The starting design is a 64-residue helical minibinder set against a LysR family transcriptional regulator substrate-binding protein from Treponema.

Target sequence: MSFGCGELAAMKILPELIKDFKNFHPAVTYDIFTANADVIKEQMKKGIIDIGILLEPIDIEKFSFVRFEKCEEWVALINADDPLAKKEYITPKDFENKPLILPRRSNVQNEILSWLGEYFDEKKLMFTSSFTTNGALMVQAGLASFITIGNSTPFEYNSPSSKIVSRPLKPKLTANSVIAWKKGQPLSPAVRKFIEMFRFSKFNSQENV

Starting binder sequence: GKKLTFKEFKELVREYAAEFVEEFYKVLDPDSMGKTMEELYEVYLENQDEINKIFEKILKRKSQ

The two are predicted to dock like this:
Amino acid sequence: MSFGCGELAAMKILPELIKDFKNFHPAVTYDIFTANADVIKEQMKKGIIDIGILLEPIDIEKFSFVRFEKCEEWVALINADDPLAKKEYITPKDFENKPLILPRRSNVQNEILSWLGEYFDEKKLMFTSSFTTNGALMVQAGLASFITIGNSTPFEYNSPSSKIVSRPLKPKLTANSVIAWKKGQPLSPAVRKFIEMFRFSKFNSQENV
Amino acid sequence: GKKLTFKEFKELVREYAAEFVEEFYKVLDPDSMGKTMEELYEVYLENQDEINKIFEKILKRKSQ
């Protein structure tokens, strides 16, 4: 069973789902393919990836999906020695004249640029990064601050051993994430049961109706 | 066993989703995937004794 995902907080739910699922399907093995959403969607269309964990919007003509209960939240990763690390929240104005790391993918980047508004200076965009993990190393080194998806990596931010703090944005910037699969594709019994398990679980955003 | 309300049924299914999928599809037609919670509750009402046994198995395992 193959999953495709970038670095999203929703991926932290997948181990919990697999722990339950493996008790009934001990012979199933798993492949986790980490890539940007465009690569994942192409692999899903080719039948190479069974399930995508993706941000909305999703092409509803090509994919079926079930939404996660919790939204993805954008945060600022900041070097612990930066004065901004002392703030409870980070605003667009706080990034004025500050070196930045942004996600490489243009659709995601455009949402962050809209949030920054007049306080974005393209001369201060020091890095782009496909994923949070490697970009966070630049934050740790004190080179720039990173606007990225929060809670999306196993890094422990805000700890005494970490040189990185994670701070919420104000105003809040969020996105919905989904489990998605290709429409019209025959699904193996294991994949079908996995999707149904998610649909019934507390992790699905199903409304009370 | 006692008849579950829709709210009670929904809460059990959402809490024990993996167990429910495995036991419930032993009772149902394999082509019944994609049912809503309301449709599942209708199936529950038609098969209360069998499905209550499923929940009893699940709750017994969780109490260990």
């Amino acid at each position: 069973m193959s999953f495709g995902c970038g670095e999203l907080a929703a991926m932290k739910i997948l181990p919990e789902l697999i722990k339950d699922f493996k008790n009934f399907h001990p012979a199933v093995t798993y492949d986790i393919f980490t890539a940007n959403a465009d690569v994942i969607k192409e692999q899903m269309k080719k039948g190479i990836i069974d399930i995508g964990i993706l941000l909305e919007p999703i092409d509803i003509e090509k994919f079926s999906f079930v939404r996660f209960e919790k939204c993805e939240e954008w945060v600022a990763l900041i070097n612990a020695d930066d004065p901004l690390a002392k703030k409870e929240y980070i605003t667009p104005k706080d990034f004025e004249n500050k070196p930045l790391i942004l996600p490489r993918r243009s659709n995601v980047q455009n949402e962050i640029l809209s949030w920054l508004g007049e306080y974005f200076d393209e001369k201060k965009l020091m890095f782009t990064s496909s994923f949070t993990t490697n970009g966070a190393l630049m934050v740790q080194a004190g080179l720039a601050s990173f606007i990225t998806i929060g809670n999306s990596t196993p890094f422990e931010y805000n700890s005494p051993s970490s040189k990185i703090v994670s701070r919420p944005l104000k105003p809040k910037l969020t996105a919905n994430s989904v489990i998605a699969w290709k429409k019209g594709q025959p699904l193996s019994p294991a994949v079908r049961k996995f999707i149904e398990m998610f649909r019934f679980s507390k992790f699905n955003s199903q409304e009370n109706v | 066993g006692k008849k579950l309300t829709f709210k009670e049924f929904k809460e059990l299914v959402r809490e024990y989703a993996a167990e429910f999928v495995e036991e419930f599809y032993k009772v149902l037609d394999p082509d019944s995937m994609g049912k809503t919670m309301e449709e599942l509750y209708e199936v529950y009402l038609e098969n209360q004794d069998e499905i209550n046994k499923i929940f009893e198995k699940i709750l017994k395992r969780k109490s260990q």

The binder's second helix lies across two target helices, one carrying D20 and F24, the other K193, E196, M197 and F200. Its first helix follows the target's tail from S201 onward, a loop hydrogen-bonds through its backbone to target E196 and R199, and its third helix brings L40 against target F200. All structures and effects on binding here are computed, not measured. Each mutant is made from the best design so far, the parent.

Relative to the starting design, R14→A/A18→R/E22→S/L40→V is predicted to strongly disfavor complex formation. The model can no longer place the binder with confidence. In the parent, R14 hydrogen-bonds to the target's tail, A18 sits against target D20, F24 and M197, E22 pairs with target H25 and K193, and L40 rests on target F200. With all of these changed together, no one mutation can be blamed. The parent stays.

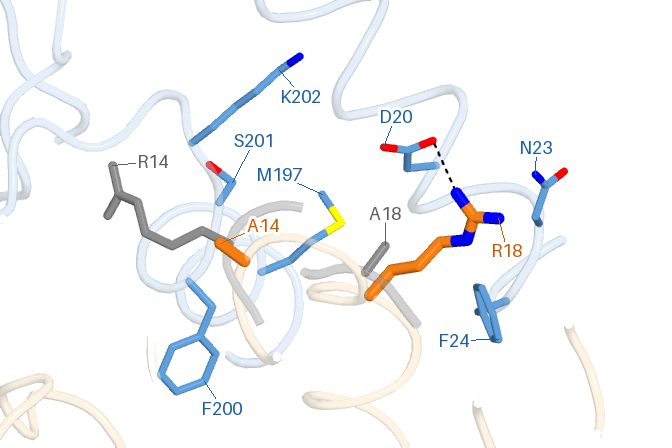
A18→R and R14→A near target D20, F24, M197 and K202, with old side chains in gray, new ones in orange and target residues in blue. The close-ups each come from a single predicted structure, whose polar contacts are dashed; some don't hold up in repeat predictions, and the text doesn't count them.

The E38→D mutant is predicted to be neither stronger nor weaker than the parent, and is not kept. Neither acid makes a steady target contact from this third-helix position, so shortening the side chain presumably costs little.

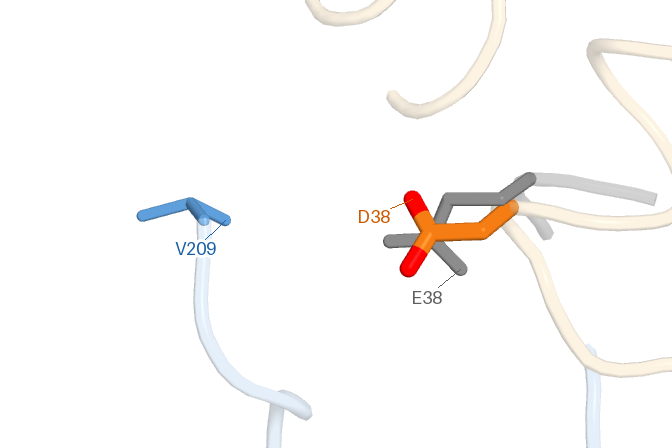
E38→D, shown with target V209.

Once V21→I is introduced, the modelled binding is about as tight as before. Valine touches target K193, E196, M197 and F200, whereas isoleucine keeps only F200. Elsewhere some contacts go and others appear, including binder M37 on target F200, so the extra carbon seems to redistribute the packing without improving it. Valine stays.

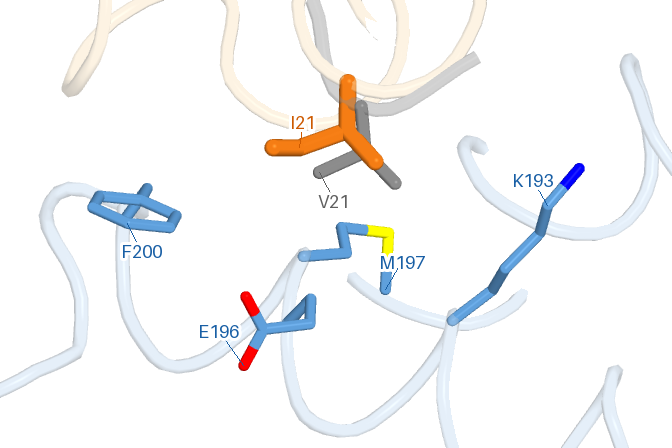
V21→I among target K193, E196, M197 and F200.

Relative to the parent, E38→L seems to leave predicted complex formation unaffected. Leucine finds no steady partner on the target any more than glutamate does, which suggests the charge here matters little. The parent is unchanged.

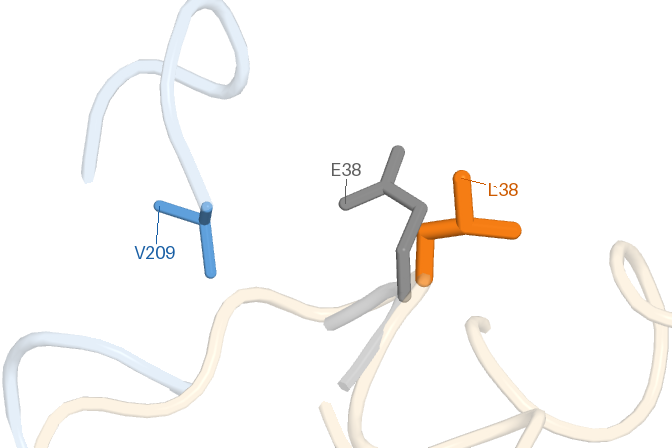
E38→L, shown with target V209.

The A17→P mutant is predicted to be the stronger binder, and becomes the parent. Proline touches the same target residues as alanine, M197, F200 and S201, so new contacts do not explain the gain. The position lies near the start of the second helix, where proline is often well tolerated, and its ring may stiffen the backbone in a useful shape.

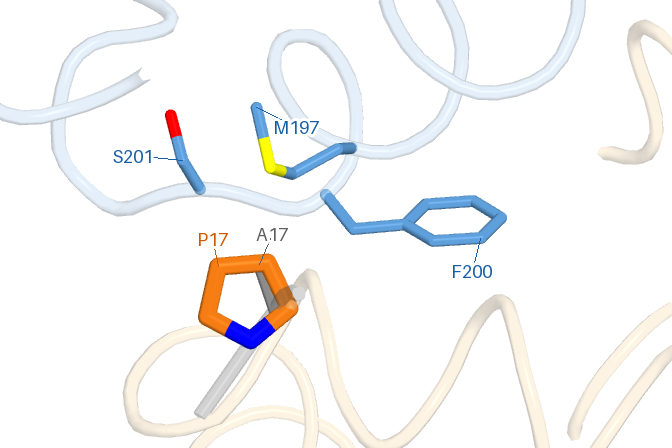
A17→P against target M197, F200 and S201.

Once K35→D is introduced, the design is predicted to bind much more tightly. The lysine in this binder loop offers target R199 only a backbone hydrogen bond, and puts one positive charge near another. Aspartate keeps that bond, packs against the arginine and forms a salt bridge with it. Charge complementarity is the likely reason for the gain, though binder Y25 also picks up a hydrogen bond to target R192. D35 is carried forward.

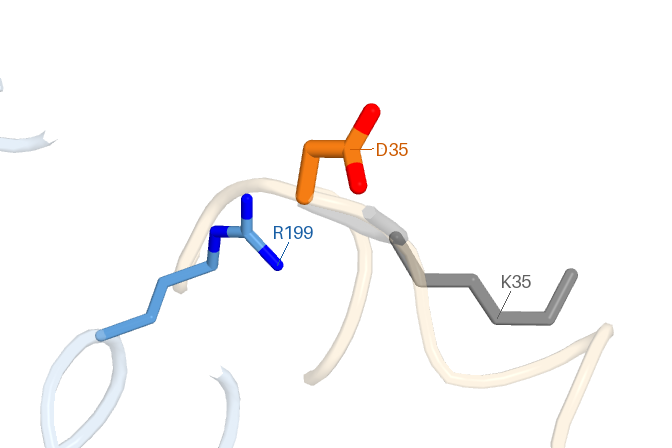
K35→D beside target R199.

Relative to this new parent, A18→L is predicted to disfavor complex formation. Leucine retains alanine's contacts with target D20, F24 and M197 and reaches target F21 as well. That looks like better hydrophobic packing, so the contacts do not account for the loss; the larger side chain may fit awkwardly in this background. The parent keeps alanine.

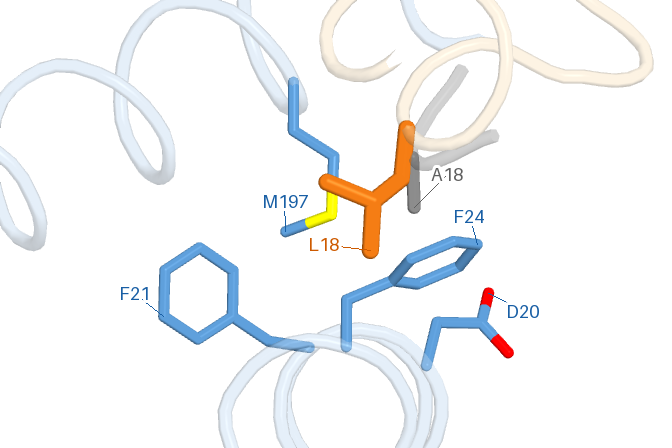
A18→L among target D20, F21, F24 and M197.

The F6→L/E19→Q/V21→I/D35→Y mutant is predicted to be a far weaker binder, and is dropped. Binder position 6 loses a marginal touch on target V209, Q19 still lies on target F24, and I21 touches more of the target than valine does in this parent. Tyrosine at 35 keeps the backbone bond to target R199 but gives up the salt bridge and the packing. That is a plausible culprit, although this mutant does not isolate it.

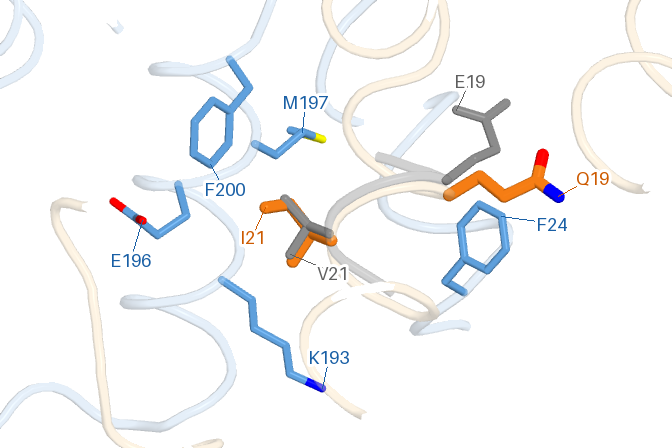
V21→I and E19→Q, shown with target F24, K193, E196, M197 and F200.

Once Y25→W is introduced, the design is expected to bind more tightly. Tyrosine hydrogen-bonds to target R192 and E196 and lies against K193 and E196. Tryptophan gives up the bond to R192 but keeps one to E196, and spreads across target P189, R192, K193 and E196. The broad indole probably suits this surface because it can cover a proline and the aliphatic stems of charged residues while still donating a hydrogen bond. This mutant becomes the parent.

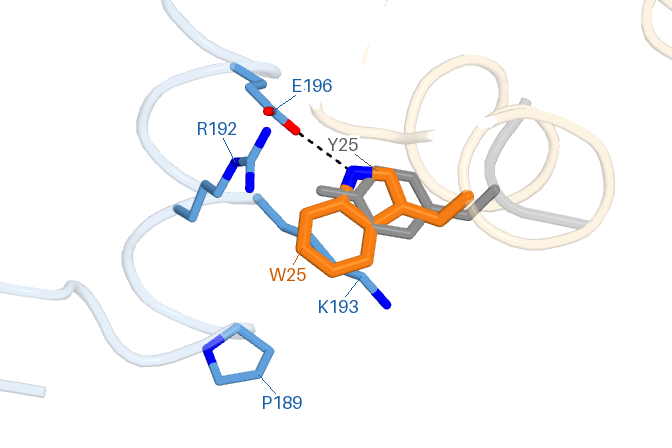
Y25→W against target P189, R192, K193 and E196.

Relative to that parent, E19→D is predicted to strongly disfavor complex formation. Both acids lie against target F24, and elsewhere binder M33 loses target E196 while a few other contacts appear. Aspartate is shorter and generally a poorer helix former, but the contacts offer no clear reason for so large a drop. The mutation is not kept.

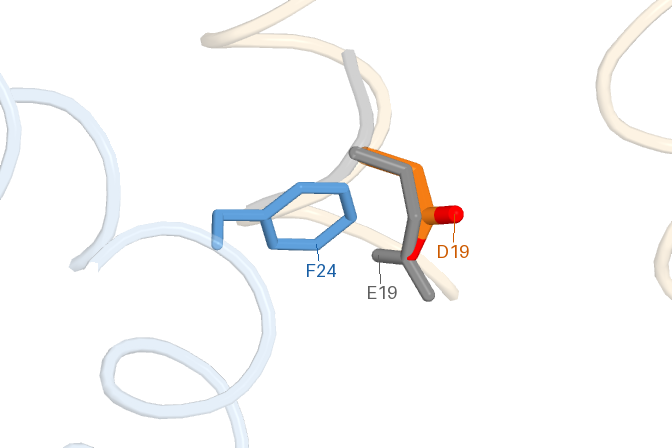
E19→D beside target F24.

The L40→Y mutant is predicted to be much the weaker binder, so leucine stays. Tyrosine still lies on target F200 and adds a hydrogen bond to target E196. Around it, however, binder M37 loses F200 while binder P17, F20 and V21 come into contact with it. I suspect the larger ring disturbs the hydrophobic cluster around that phenylalanine by more than a hydrogen bond can repay.

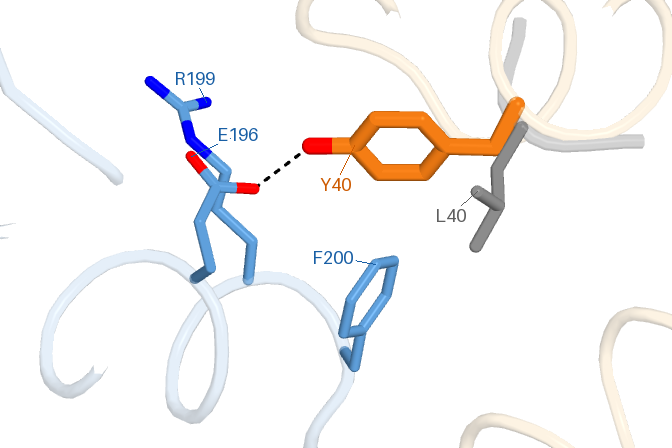
L40→Y near target E196, R199 and F200.

Once A18→G is introduced, the modelled binding becomes far weaker. Alanine's methyl group rests on target F24 and M197; glycine loses both and makes only a backbone hydrogen bond to target D20. Removing that nonpolar contact, and perhaps loosening the helix, would explain the drop. The parent stands.

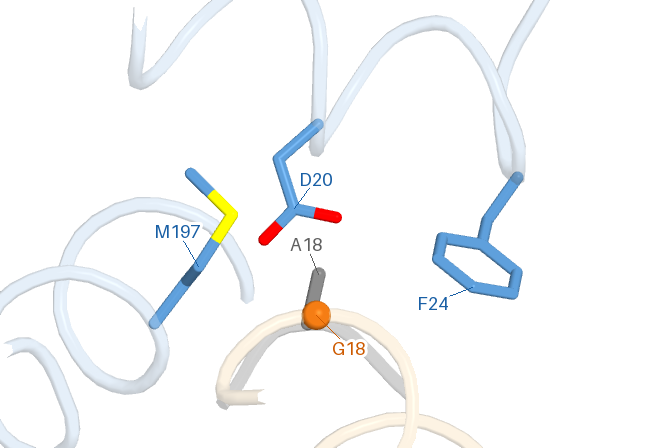
A18→G, shown with target D20, F24 and M197.

Relative to the parent, R14→M leaves predicted complex formation essentially unchanged. Arginine here only leans on target K202, and methionine does the same while also touching target S201 and Q206. A long side chain seems sufficient, with or without the charge. The mutation is not adopted.

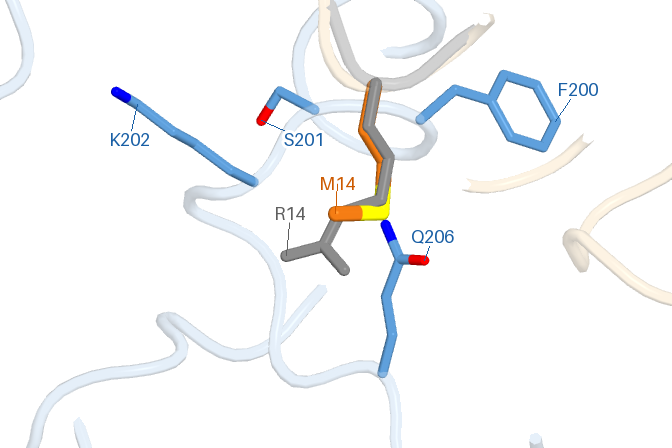
R14→M near target F200, S201, K202 and Q206.

The E38→Y mutant is predicted to be far weaker than the parent, and is discarded. Glutamate only grazes target N208, and tyrosine makes no steady contact, so the local picture explains little. Farther away, binder E22 loses its packing on target H25, P30 its backbone bond to target R192, and M33 its contact with target E196. Since aspartate and leucine were tolerated in an earlier parent, the bulky ring may be shifting the binder indirectly.

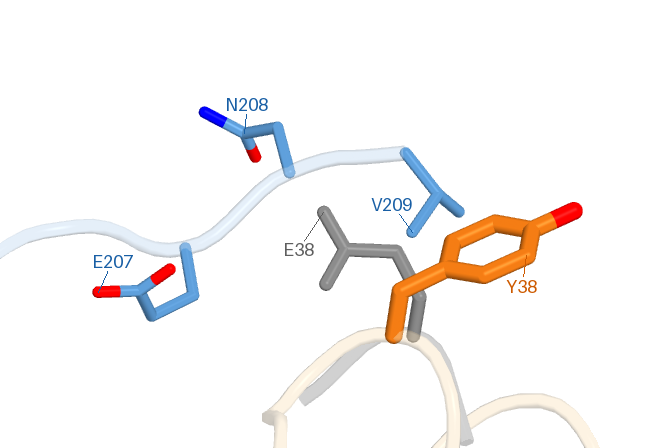
E38→Y near target E207, N208 and V209.

Once R14→M/A18→L/E19→D/T36→N is introduced, the design is predicted to bind more tightly, and it becomes the parent. M14 keeps the contact with target K202, L18 extends alanine's patch on target F24 and M197 to D20 and F21, and D19 remains on F24. N36 only brushes target R199 and F200, much as threonine brushed F200 and Q206, and binder K10 gains a contact with target Q206. As single mutations, A18→L and E19→D were both predicted losses and R14→M was neutral, while T36→N has not been tried alone. The gain therefore belongs to the combination, and the contacts do not show how it arises.

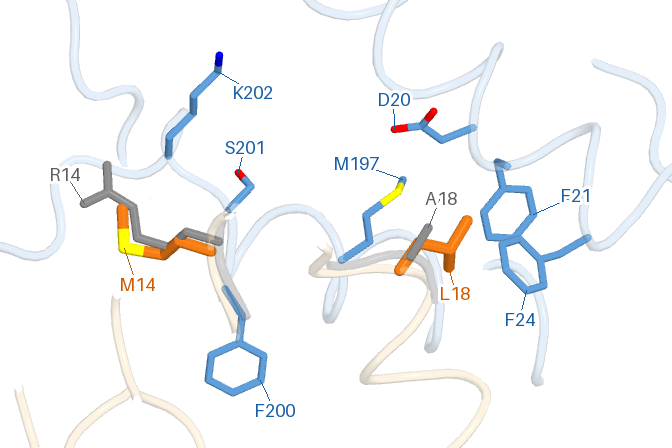
A18→L and R14→M, shown with target D20, F21, F24, M197 and K202.

Relative to this parent, M33→Y is predicted to strongly disfavor complex formation. Both side chains lie against target E196 and F200, but with tyrosine present, binder W25 loses its packing on E196. The rigid ring may crowd a spot that flexible methionine can share with the tryptophan. Methionine stays.

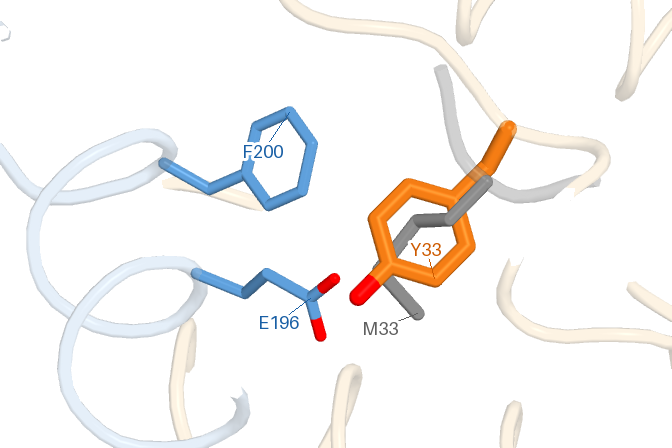
M33→Y against target E196 and F200.

The best design overall thus carries R14→M/A17→P/A18→L/E19→D/Y25→W/K35→D/T36→N. Its interface is modelled with confidence, and it is predicted to bind far better than the starting design.

Final binder sequence: GKKLTFKEFKELVMEYPLDFVEEFWKVLDPDSMGDNMEELYEVYLENQDEINKIFEKILKRKSQ

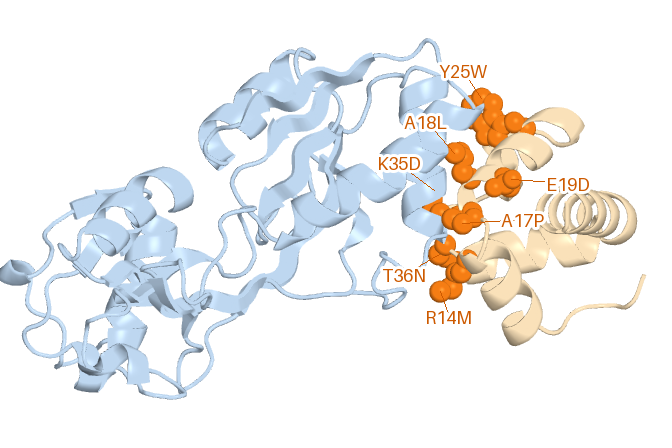
The whole final complex, with the target in pale blue, the binder in pale orange and the side chains that differ from the start as orange spheres.

For this target, the predictions favor a nonpolar cluster around its F200, supplied by binder V13, P17, M33, M37 and L40, with proline preferred over alanine at 17. Along the same target helix, they favor tryptophan at binder 25, covering target P189, R192 and K193 and hydrogen-bonding to E196, with valine sufficient at binder 21. Acidic side chains suit the basic residues there: binder E22 pairs with target K193, and D31 with target R192. Aspartate at binder 35, by target R199, gives the largest predicted single gain, although the final model retains only its backbone bond.

At the target's F24 and M197, the predictions favor a nonpolar side chain from binder 18, either alanine or, in the company of M14, D19 and N36, leucine. Binder 14 can be arginine or methionine against target K202. They disfavor glycine at 18, tyrosine at 33, 38 or 40, a return to lysine at 35, and A18→L or E19→D made alone. Added contacts are no guarantee of a predicted gain, and a mutation that loses on its own can still be part of a better combination.